The target was a glycerophosphodiester phosphodiesterase from Actinomycetes. The site addressed by the binder consisted mostly of loops, which offered exposed backbone, charged side chains and a small hydrophobic patch.

Target sequence: MTAVEHPSPAPPYEPLPLPRPVPAGTRVVLGHRGAPSLAPENTLASIRRAARAGASWVEIDVDVIGDGTPVVIHDSTLDRTTDRTGPYYALSREDLEGIDAGAWFIAEDGSRPYAGEPLPTLGQALGVIAAEGLSVNVEIKPCEAGARACADLVDAVAEHLDRLASCAPSSQVVVSSFNPLLLERMARRRPATRLALLMEAGMPVGDWRSRAEMLGVEAVNPADEGLERALVEEIRALGYGVNVWTVNSPERAEELFSWGASGIFTDRIHELGRLVTEM

Starting minibinder, 92 residues: MVKSDDGKEVIYKVESKDGKKGYLLVRKDKNFTFRAYLRYFPSGYDPLEFFKKVDAKDEEEYERKLEEVLEKLSEKLKKYGFRLDRKPFSES

Modelled complex:
């Protein structure tokens, strides 16, 4: 591509190099939302249970409330995982007090051992992650509350990751999202951040490469549903990691690793955590 | 901005013939909307889960739609060898 003459000093487009090649044979197993088989998903208890089960990595989902506080939750509403209902985008930090994120979790014996478990802020979750010596994949949710909220969310995550790097430098961090605009803002706000692009089932193969190159991600994270060997091998051949979600069968995990997948997200960290690469 | 239920929860027991367990939690919200959350344990410790939120306009529609959810879940559970006990395990 020939440079266009302008008053600005902008250089011609050059593709970003792959910022962090993922070596062949890499096997990372991440506790999806902590250890959701053992404790309520996306809670401090779930993170602690993942660590107790021997996890090295957890994944958490992060969105934002009305005052800009980042919170750990998968859905855009409180309905499924709390005693409350509705969206949280209009809430303040004070409104989080008393939300029960654990009473819905009924144990095999019929008890509710996590009744009273709070809906965590990102700060609280990273505090537990640091204390347990974990590494973390932070998924930034697409955020349904408009452009201001999206900017506030990304900026708040970046600030929290700066603090984590200061207080727990051994904790590795990857930031992922389905929304490439949020990843692009993270890359600008915090250029050293390791990024991964999430892909839903059925996403066109060609588009994944263009997005990954433009964003400077290290990995592409496809859904397990419908995922075939050829796509995994194509992504790996370009040097990107492939971290597949959500894989709860040890046999399927081994199959994916045999194709060259570099990681899996699992609800069953207590069982599948043993599949990691010894280094 | 109140999102609490109207104070009614019902838990139904789910069991297999060989004694594996599960629970269906139904939480009735203030406006007759209800949330059904099923956790059951085919392998004894690794749960399978189901969640549904259902709108209803009044008590009669709530009861009808709840019965529909219970019937559908009973059919799904039967495929895994589980039976939903229609007699509540717990009410509050």
């Amino acid at each position: 591509m020939t440079a266009v003459e302008h008053p600005s000093p902008a250089p011609p487009y050059e593709p970003l190099p792959l910022p962090r090649p993922v070596p062949a044979g890499t096997r990372v197993v991440l506790g999806h939302r902590g250890a959701p088989s053992l404790a309520p998903e996306n809670t401090l208890a779930s993170i602690r249970r993942a660590a107790r089960a021997g996890a090295s990595w957890v994944e958490i989902d992060v969105d934002v409330i009305g005052d800009g506080t980042p919170v750990v939750i998968h859905d855009s509403t409180l309905d499924r995982t709390t005693d409350r209902t509705g969206p949280y985008y209009a809430l303040s930090r004070e409104d989080l007090e008393g939300i029960d994120a654990g009473a819905w979790f009924i144990a095999e014996d019929g008890s509710r051992p996590y009744a009273g478990e709070p809906l965590p802020t990102l700060g609280q979750a990273l505090g537990v992650i640091a204390a347990e010596g974990l590494s973390v994949n932070v998924e930034i949710k697409p955020c349904e509350a408009g452009a201001r909220a999206c900017a506030d969310l990304v900026d708040a995550v970046a600030e929290h990751l700066d603090r984590l790097a200061s207080c727990a430098p051994s904790s590795q961090v990857v930031v992922s999202s389905f929304n490439p605009l949020l990843l692009e803002r993270m890359a600008r706000r915090r250029p050293a951040t390791r990024l991964a692009l999430l892909m839903e089932a059925g996403m066109p193969v060609g588009d994944w490469r263009s997005r990954a190159e433009m964003l400077g991600v290290e990995a592409v994270n496809p859904a397990d549903e419908g995922l075939e060997r050829a796509l995994v091998e194509e992504i790996r051949a370009l040097g990107y990691g492939v971290n597949v979600w959500t894989v709860n069968s040890p046999e399927r995990a081994e199959e994916l690793f045999s194709w060259g997948a570099s990681g899996i997200f699992t609800d069953r960290i207590h069982e599948l955590g043993r599949l990691v690469t010894e280094m | 901005m109140v999102k609490s239920d109207d104070g009614k929860e019902v838990i139904y027991k789910v069991e297999s013939k060989d004694g594996k367990k599960g629970y269906l939690l139904v939480r009735k919200d203030k406006n007759f909307t209800f949330r059904a959350y099923l956790r059951y344990f085919p392998s004894g410790y690794d749960p399978l889960e189901f969640f549904k939120k259902v709108d209803a306009k009044d008590e009669e529609e709530y009861e009808r739609k709840l019965e529909e959810v219970l019937e559908k879940l009973s059919e799904k559970l039967k495929k895994y060898g589980f039976r939903l006990d229609r007699k509540p395990f717990s009410e509050s």

The binder laid its strands across target D79–T85 and W104–R112, while a loop reached toward target S37 and R268. No experiment stands behind these structures or binding outcomes; all are computed predictions. Each round edited the current lead, the best design up to that point, and edits were carried forward only where stated.

## Round 1

Predicted binding, given Y37R/F41Y, rose, and this variant became the current lead. On strand 3, R37 kept the tyrosine's packing against target R80 and W104 and added a hydrogen bond to the R80 backbone, despite the nearby like charge. Loop residue 41 moved from target E108 to P36, S37 and D267. Either edit could have supplied the gain.

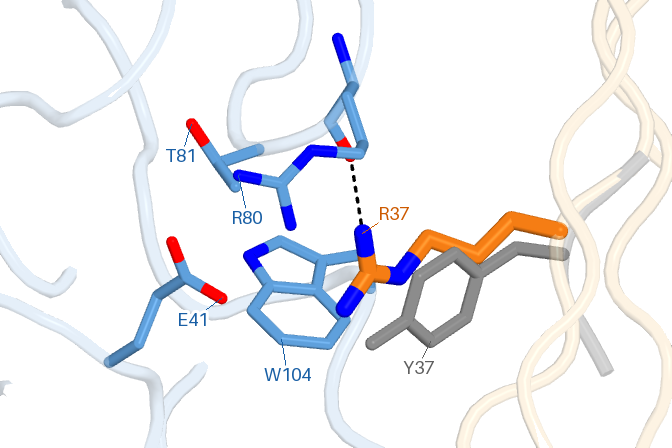
Y37R beside target E41, R80, T81 and W104, with the old side chain gray, the new one orange and target residues blue. Only one of the repeated predictions is pictured each time, with dashes for its possible hydrogen bonds; the discussion ignores those that don't recur across predictions.

## Round 2

For K3E/Y45Q, the computed verdict was an equivalent binder, and the lead was unchanged. Loop residue 3 only grazed target R84 and T85 with either charge. Q45 gave up the tyrosine's packing against target S249 and P250 but formed a backbone hydrogen bond with N248. New bonds from binder S43 and G44 to target E271 may also have compensated.

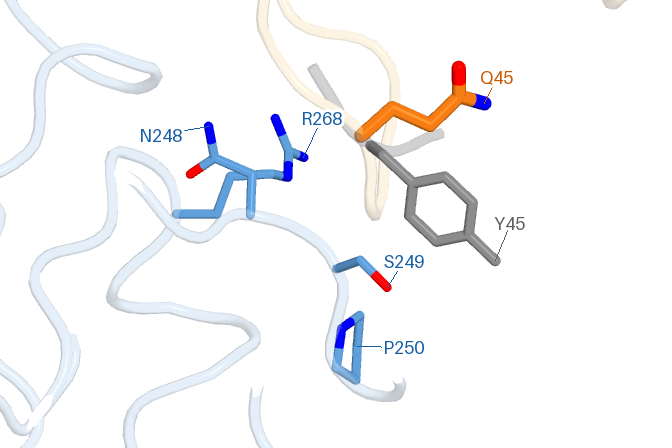
Y45Q with target N248, S249, P250 and R268.

## Round 3

Under K20N/K53A, the modelled interface became weaker. Binder residue 20 remained marginal to target E108, whereas alanine on strand 4 removed the packing and salt bridge that K53 had made with target D79. Losing that charge pair was the likelier cause.

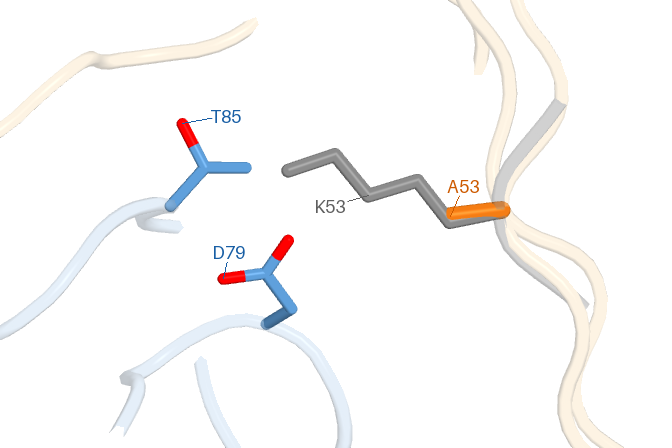
K53A with target D79 and T85.

## Round 4

Predicted binding, given K3R/L25M/Y41R/F51L, dropped sharply, and the binder could not be placed reliably. In the lead, binder L25 had rested against target W104, Y41 against target P36, S37 and D267, and F51 against target D79 and R80. Disturbing these together, with the loss of both aromatic rings, may have cost too much packing.

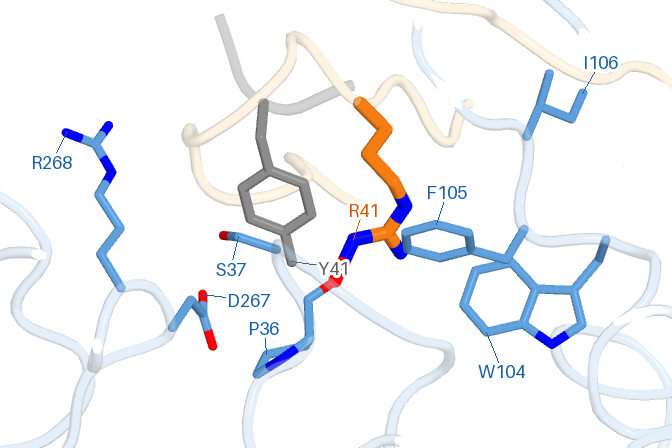
Y41R with target residues including P36, S37, D267 and R268.

## Round 5

For V2R/F51H, the computed verdict was an impaired binder. Near the binder's N terminus, arginine lost the valine's packing against target R84 and L91. On strand 4, H51 still met target D79 and R80, but with a smaller, more polar ring. Binder R35 also lost contacts with target D79, T82 and T85, suggesting a looser fit along that loop.

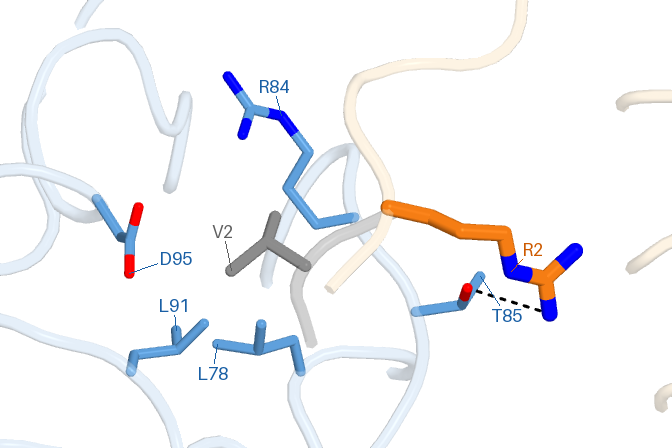
V2R with target L78, R84, T85, L91 and D95.

## Round 6

Under G7A/E9D/P42R/Y45K, the modelled interface became stronger, and all four edits joined the current lead. On strand 1, the shorter D9 kept the salt bridge to target R112 and added packing against it. In the loops, A7 made no lasting contact, R42 retained a backbone hydrogen bond to target R268, and K45 lost the packing against target S249 and P250.

Elsewhere, binder L25 gained contact with target I106, and binder S43 and G44 bonded to target E271. The E271 bonds had also appeared without net benefit in round 2, so they were probably not the whole explanation.

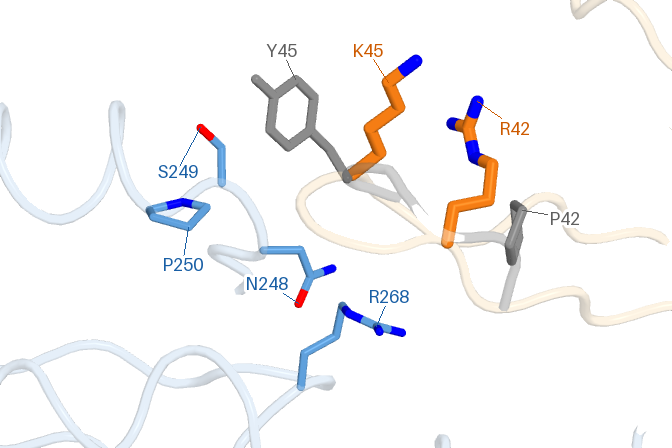
Y45K and P42R with target N248, S249, P250 and R268.

## Round 7

Predicted binding, given L25F/R35P/K45R/S92V, fell steeply. On strand 3, R35 had hydrogen-bonded to the backbone of target D79, T82, D83 and R84. Proline, which cannot donate such bonds and suits strands poorly, merely brushed D79. The bulkier F25 kept target W104 but lost I106 and R112, while binder residues 45 and 92 stayed peripheral.

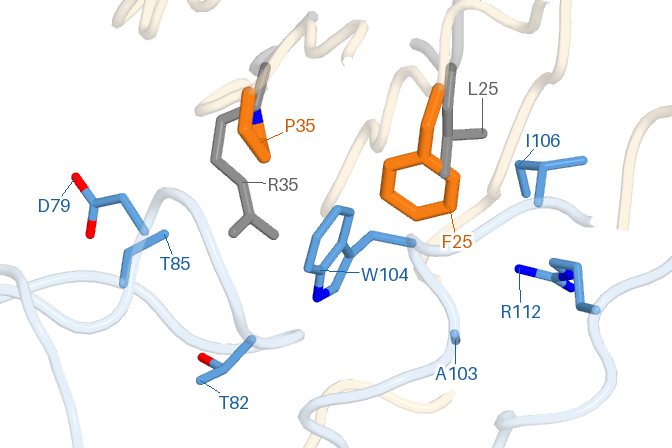
R35P and L25F with target residues including D79, T82, W104 and I106.

## Round 8

For K21N/P47E, the prediction was a poorer binder. Residue 21 on strand 2 still scarcely reached target E108. In the loop, E47 gained a hydrogen bond to target N248, but binder D46 lost its own, and binder L25 lost target I106 and R112. The new bond thus appeared to replace an existing one.

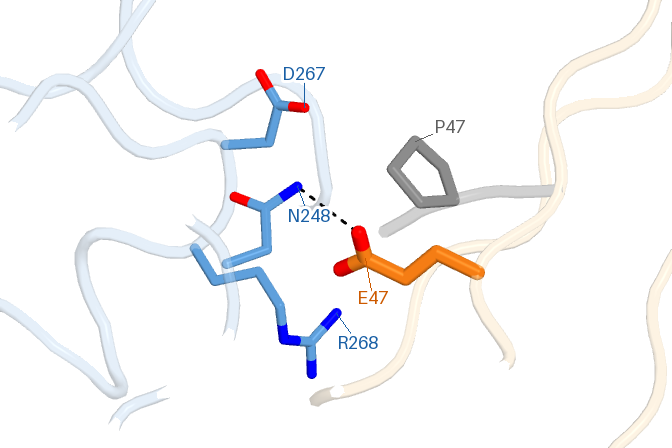
P47E with target N248, D267 and R268.

## Round 9

Under R27Y/D46I, the modelled interface became much weaker. Residue 27 on strand 2 moved from target W104 to D83, and I46 exchanged a hydrogen bond to target N248 for packing against R268. Binder R35 also lost target W104, and binder L25 lost target I106 and R112. New contacts from binder R39 and Y41 apparently did not offset the disruption around that patch.

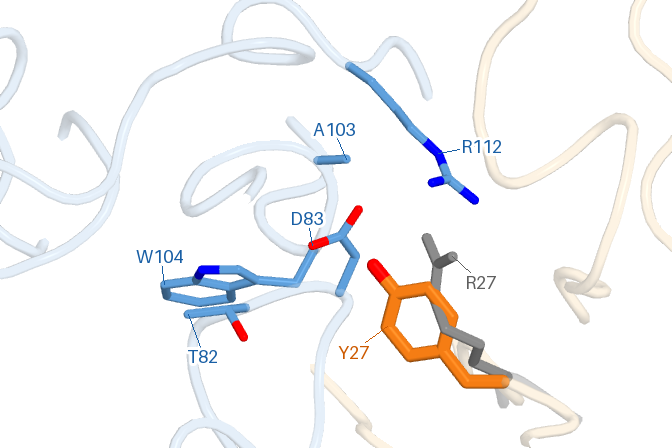
R27Y with target T82, D83, A103, W104 and R112.

## Round 10

Predicted binding, given K3Y/R35Q, dropped greatly. Q35 made a hydrogen bond to target D79 but lost the arginine's backbone network, while Y3 only skimmed target D83 and R84. Glutamine probably lacked the reach and spread of donors that let arginine span this loop, although its effect was not isolated.

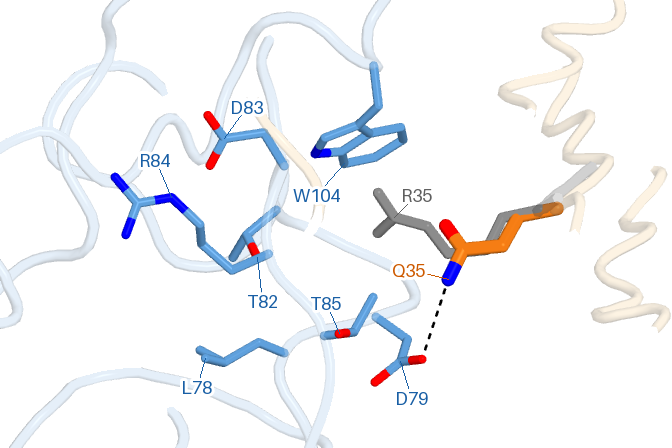
R35Q with target residues including D79, T82, D83 and R84.

## Round 11

For Y23N/R39L/D46Y/F51W, the computed verdict was a severely impaired binder, with a shifted pose. On strand 2, N23 bonded to the backbone of target A107 instead of E108 and G110. On strand 3, L39 traded salt bridges with target E41 and D267 for hydrophobic contact with F105 and I106. Y46 had no stable partner, while W51 stayed against target D79 and R80. The lost polar contacts may have helped hold the binder in register.

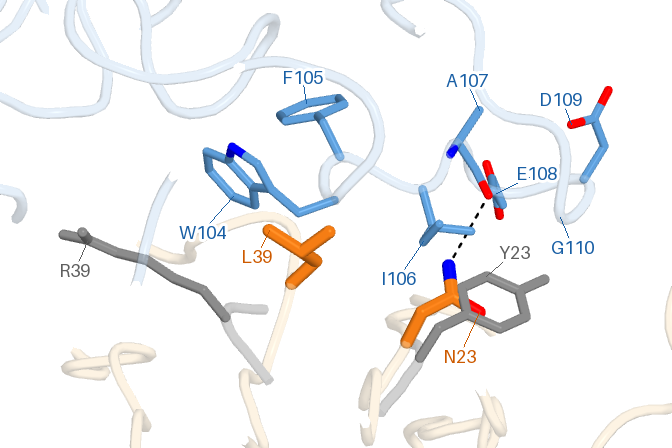
Y23N and R39L with target W104 through G110.

## Round 12

Under K3R/D9N/R37H/F51A, the interface was predicted to weaken. Neutral N9 lost the salt bridge to target R112. H37 lost the one to target E41, though it kept its packing and its bond to the R80 backbone. A51 no longer reached the target, and R3 made only glancing contact with target R84. Lost charge pairing and lost packing could both have contributed.

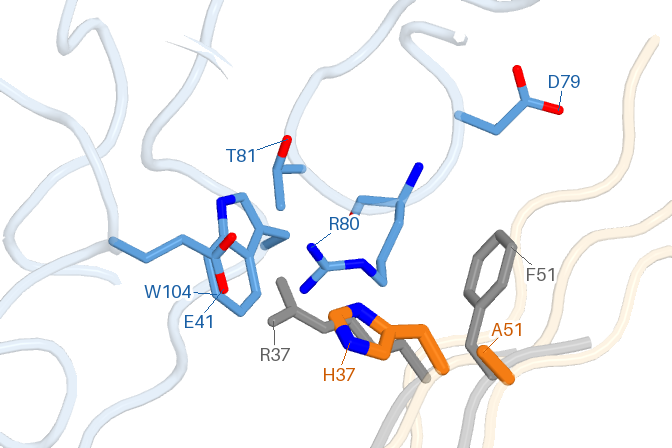
R37H and F51A with target E41, D79, R80, T81 and W104.

## Round 13

Predicted binding, given Y23I/R35K/D46H/P47F, fell sharply, and no dependable pose emerged. In the lead, binder Y23, R35 and D46 had all made hydrogen bonds to the target. Isoleucine has no hydroxyl, and lysine keeps arginine's charge without its broad, flat donor group, but no new contacts were available to test these explanations.

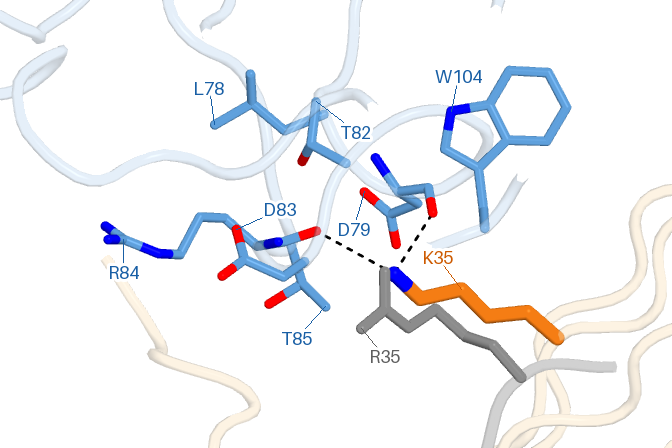
R35K with target residues including D79, T82, D83 and R84.

## Round 14

For L25Y/R37D/Y41D/G44H, the prediction was a far poorer binder whose placement was uncertain. On the lead's pose, D37 would face target E41 and D41 would face target D267, so repulsion between acids was plausible. Larger side chains at binder positions 25 and 44 might also have crowded the interface.

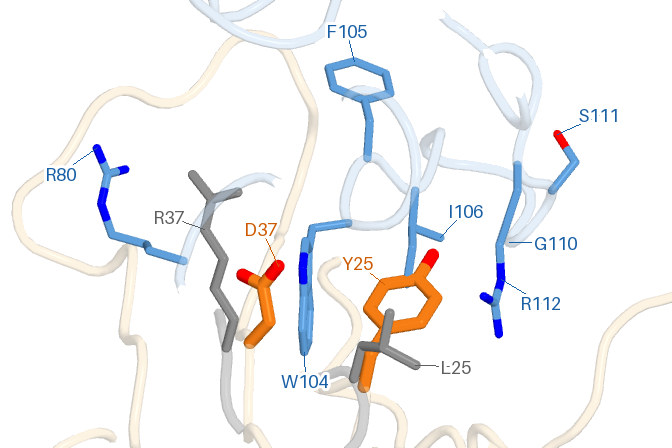
L25Y and R37D, laid onto the earlier design's pose, with target residues including R80, W104, I106 and R112.

## Round 15

Under K3I/Y23K/R35N/D46Q, the modelled interface became much weaker. I3 preserved contact with target R84, and Q46 still bonded to target N248. K23 retained target I106 and the E108 backbone bond but lost G110, while the short N35 lost the arginine's backbone network. The changes at binder positions 23 and 35 were therefore the likelier causes.

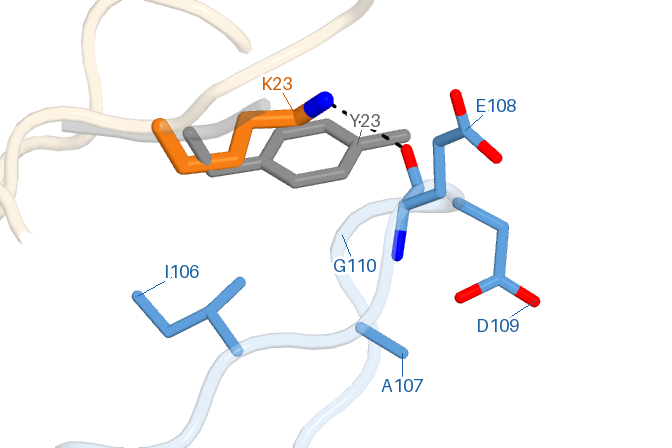
Y23K with target I106 through G110.

## Final design and interface preferences

The best design came from round 6. It carried G7A/E9D/Y37R/F41Y/P42R/Y45K and was predicted to bind far better than the start.

Final sequence: MVKSDDAKDVIYKVESKDGKKGYLLVRKDKNFTFRARLRYYRSGKDPLEFFKKVDAKDEEEYERKLEEVLEKLSEKLKKYGFRLDRKPFSES

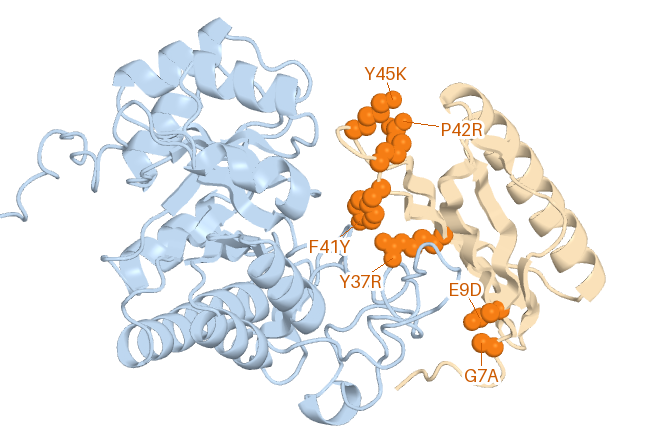
The final complex, with the target pale blue, the binder pale orange and side chains that differ from the start as orange spheres.

Because every round combined edits, preferences at individual positions remained inferences. The predictions favored side chains able to hydrogen-bond to the target's exposed loop backbone: arginine at binder position 35 for target D79 and T82–R84, arginine at 37 for target R80, and tyrosine at 23 for target E108 and G110. Every variant replacing binder R35 or Y23 fared far worse.

For packing, the predictions favored leucine at binder position 25 against target W104 and I106, arginine at 27 against W104, tyrosine at 41 against P36, S37 and D267, and phenylalanine at 51 against D79 and R80. They also favored complementary charges, pairing binder D9 with target R112, binder R37 and R39 with target E41, binder R39 with target D267, and binder K53 with target D79. Binder S43, G44 and D46 added hydrogen bonds to target E271 and N248, whereas binder positions 7, 42 and 45 tolerated change.

The changes to avoid, according to these predictions, were shortening the backbone-binding side chains, removing or reversing paired charges, and enlarging the binder's leucine at the hydrophobic patch.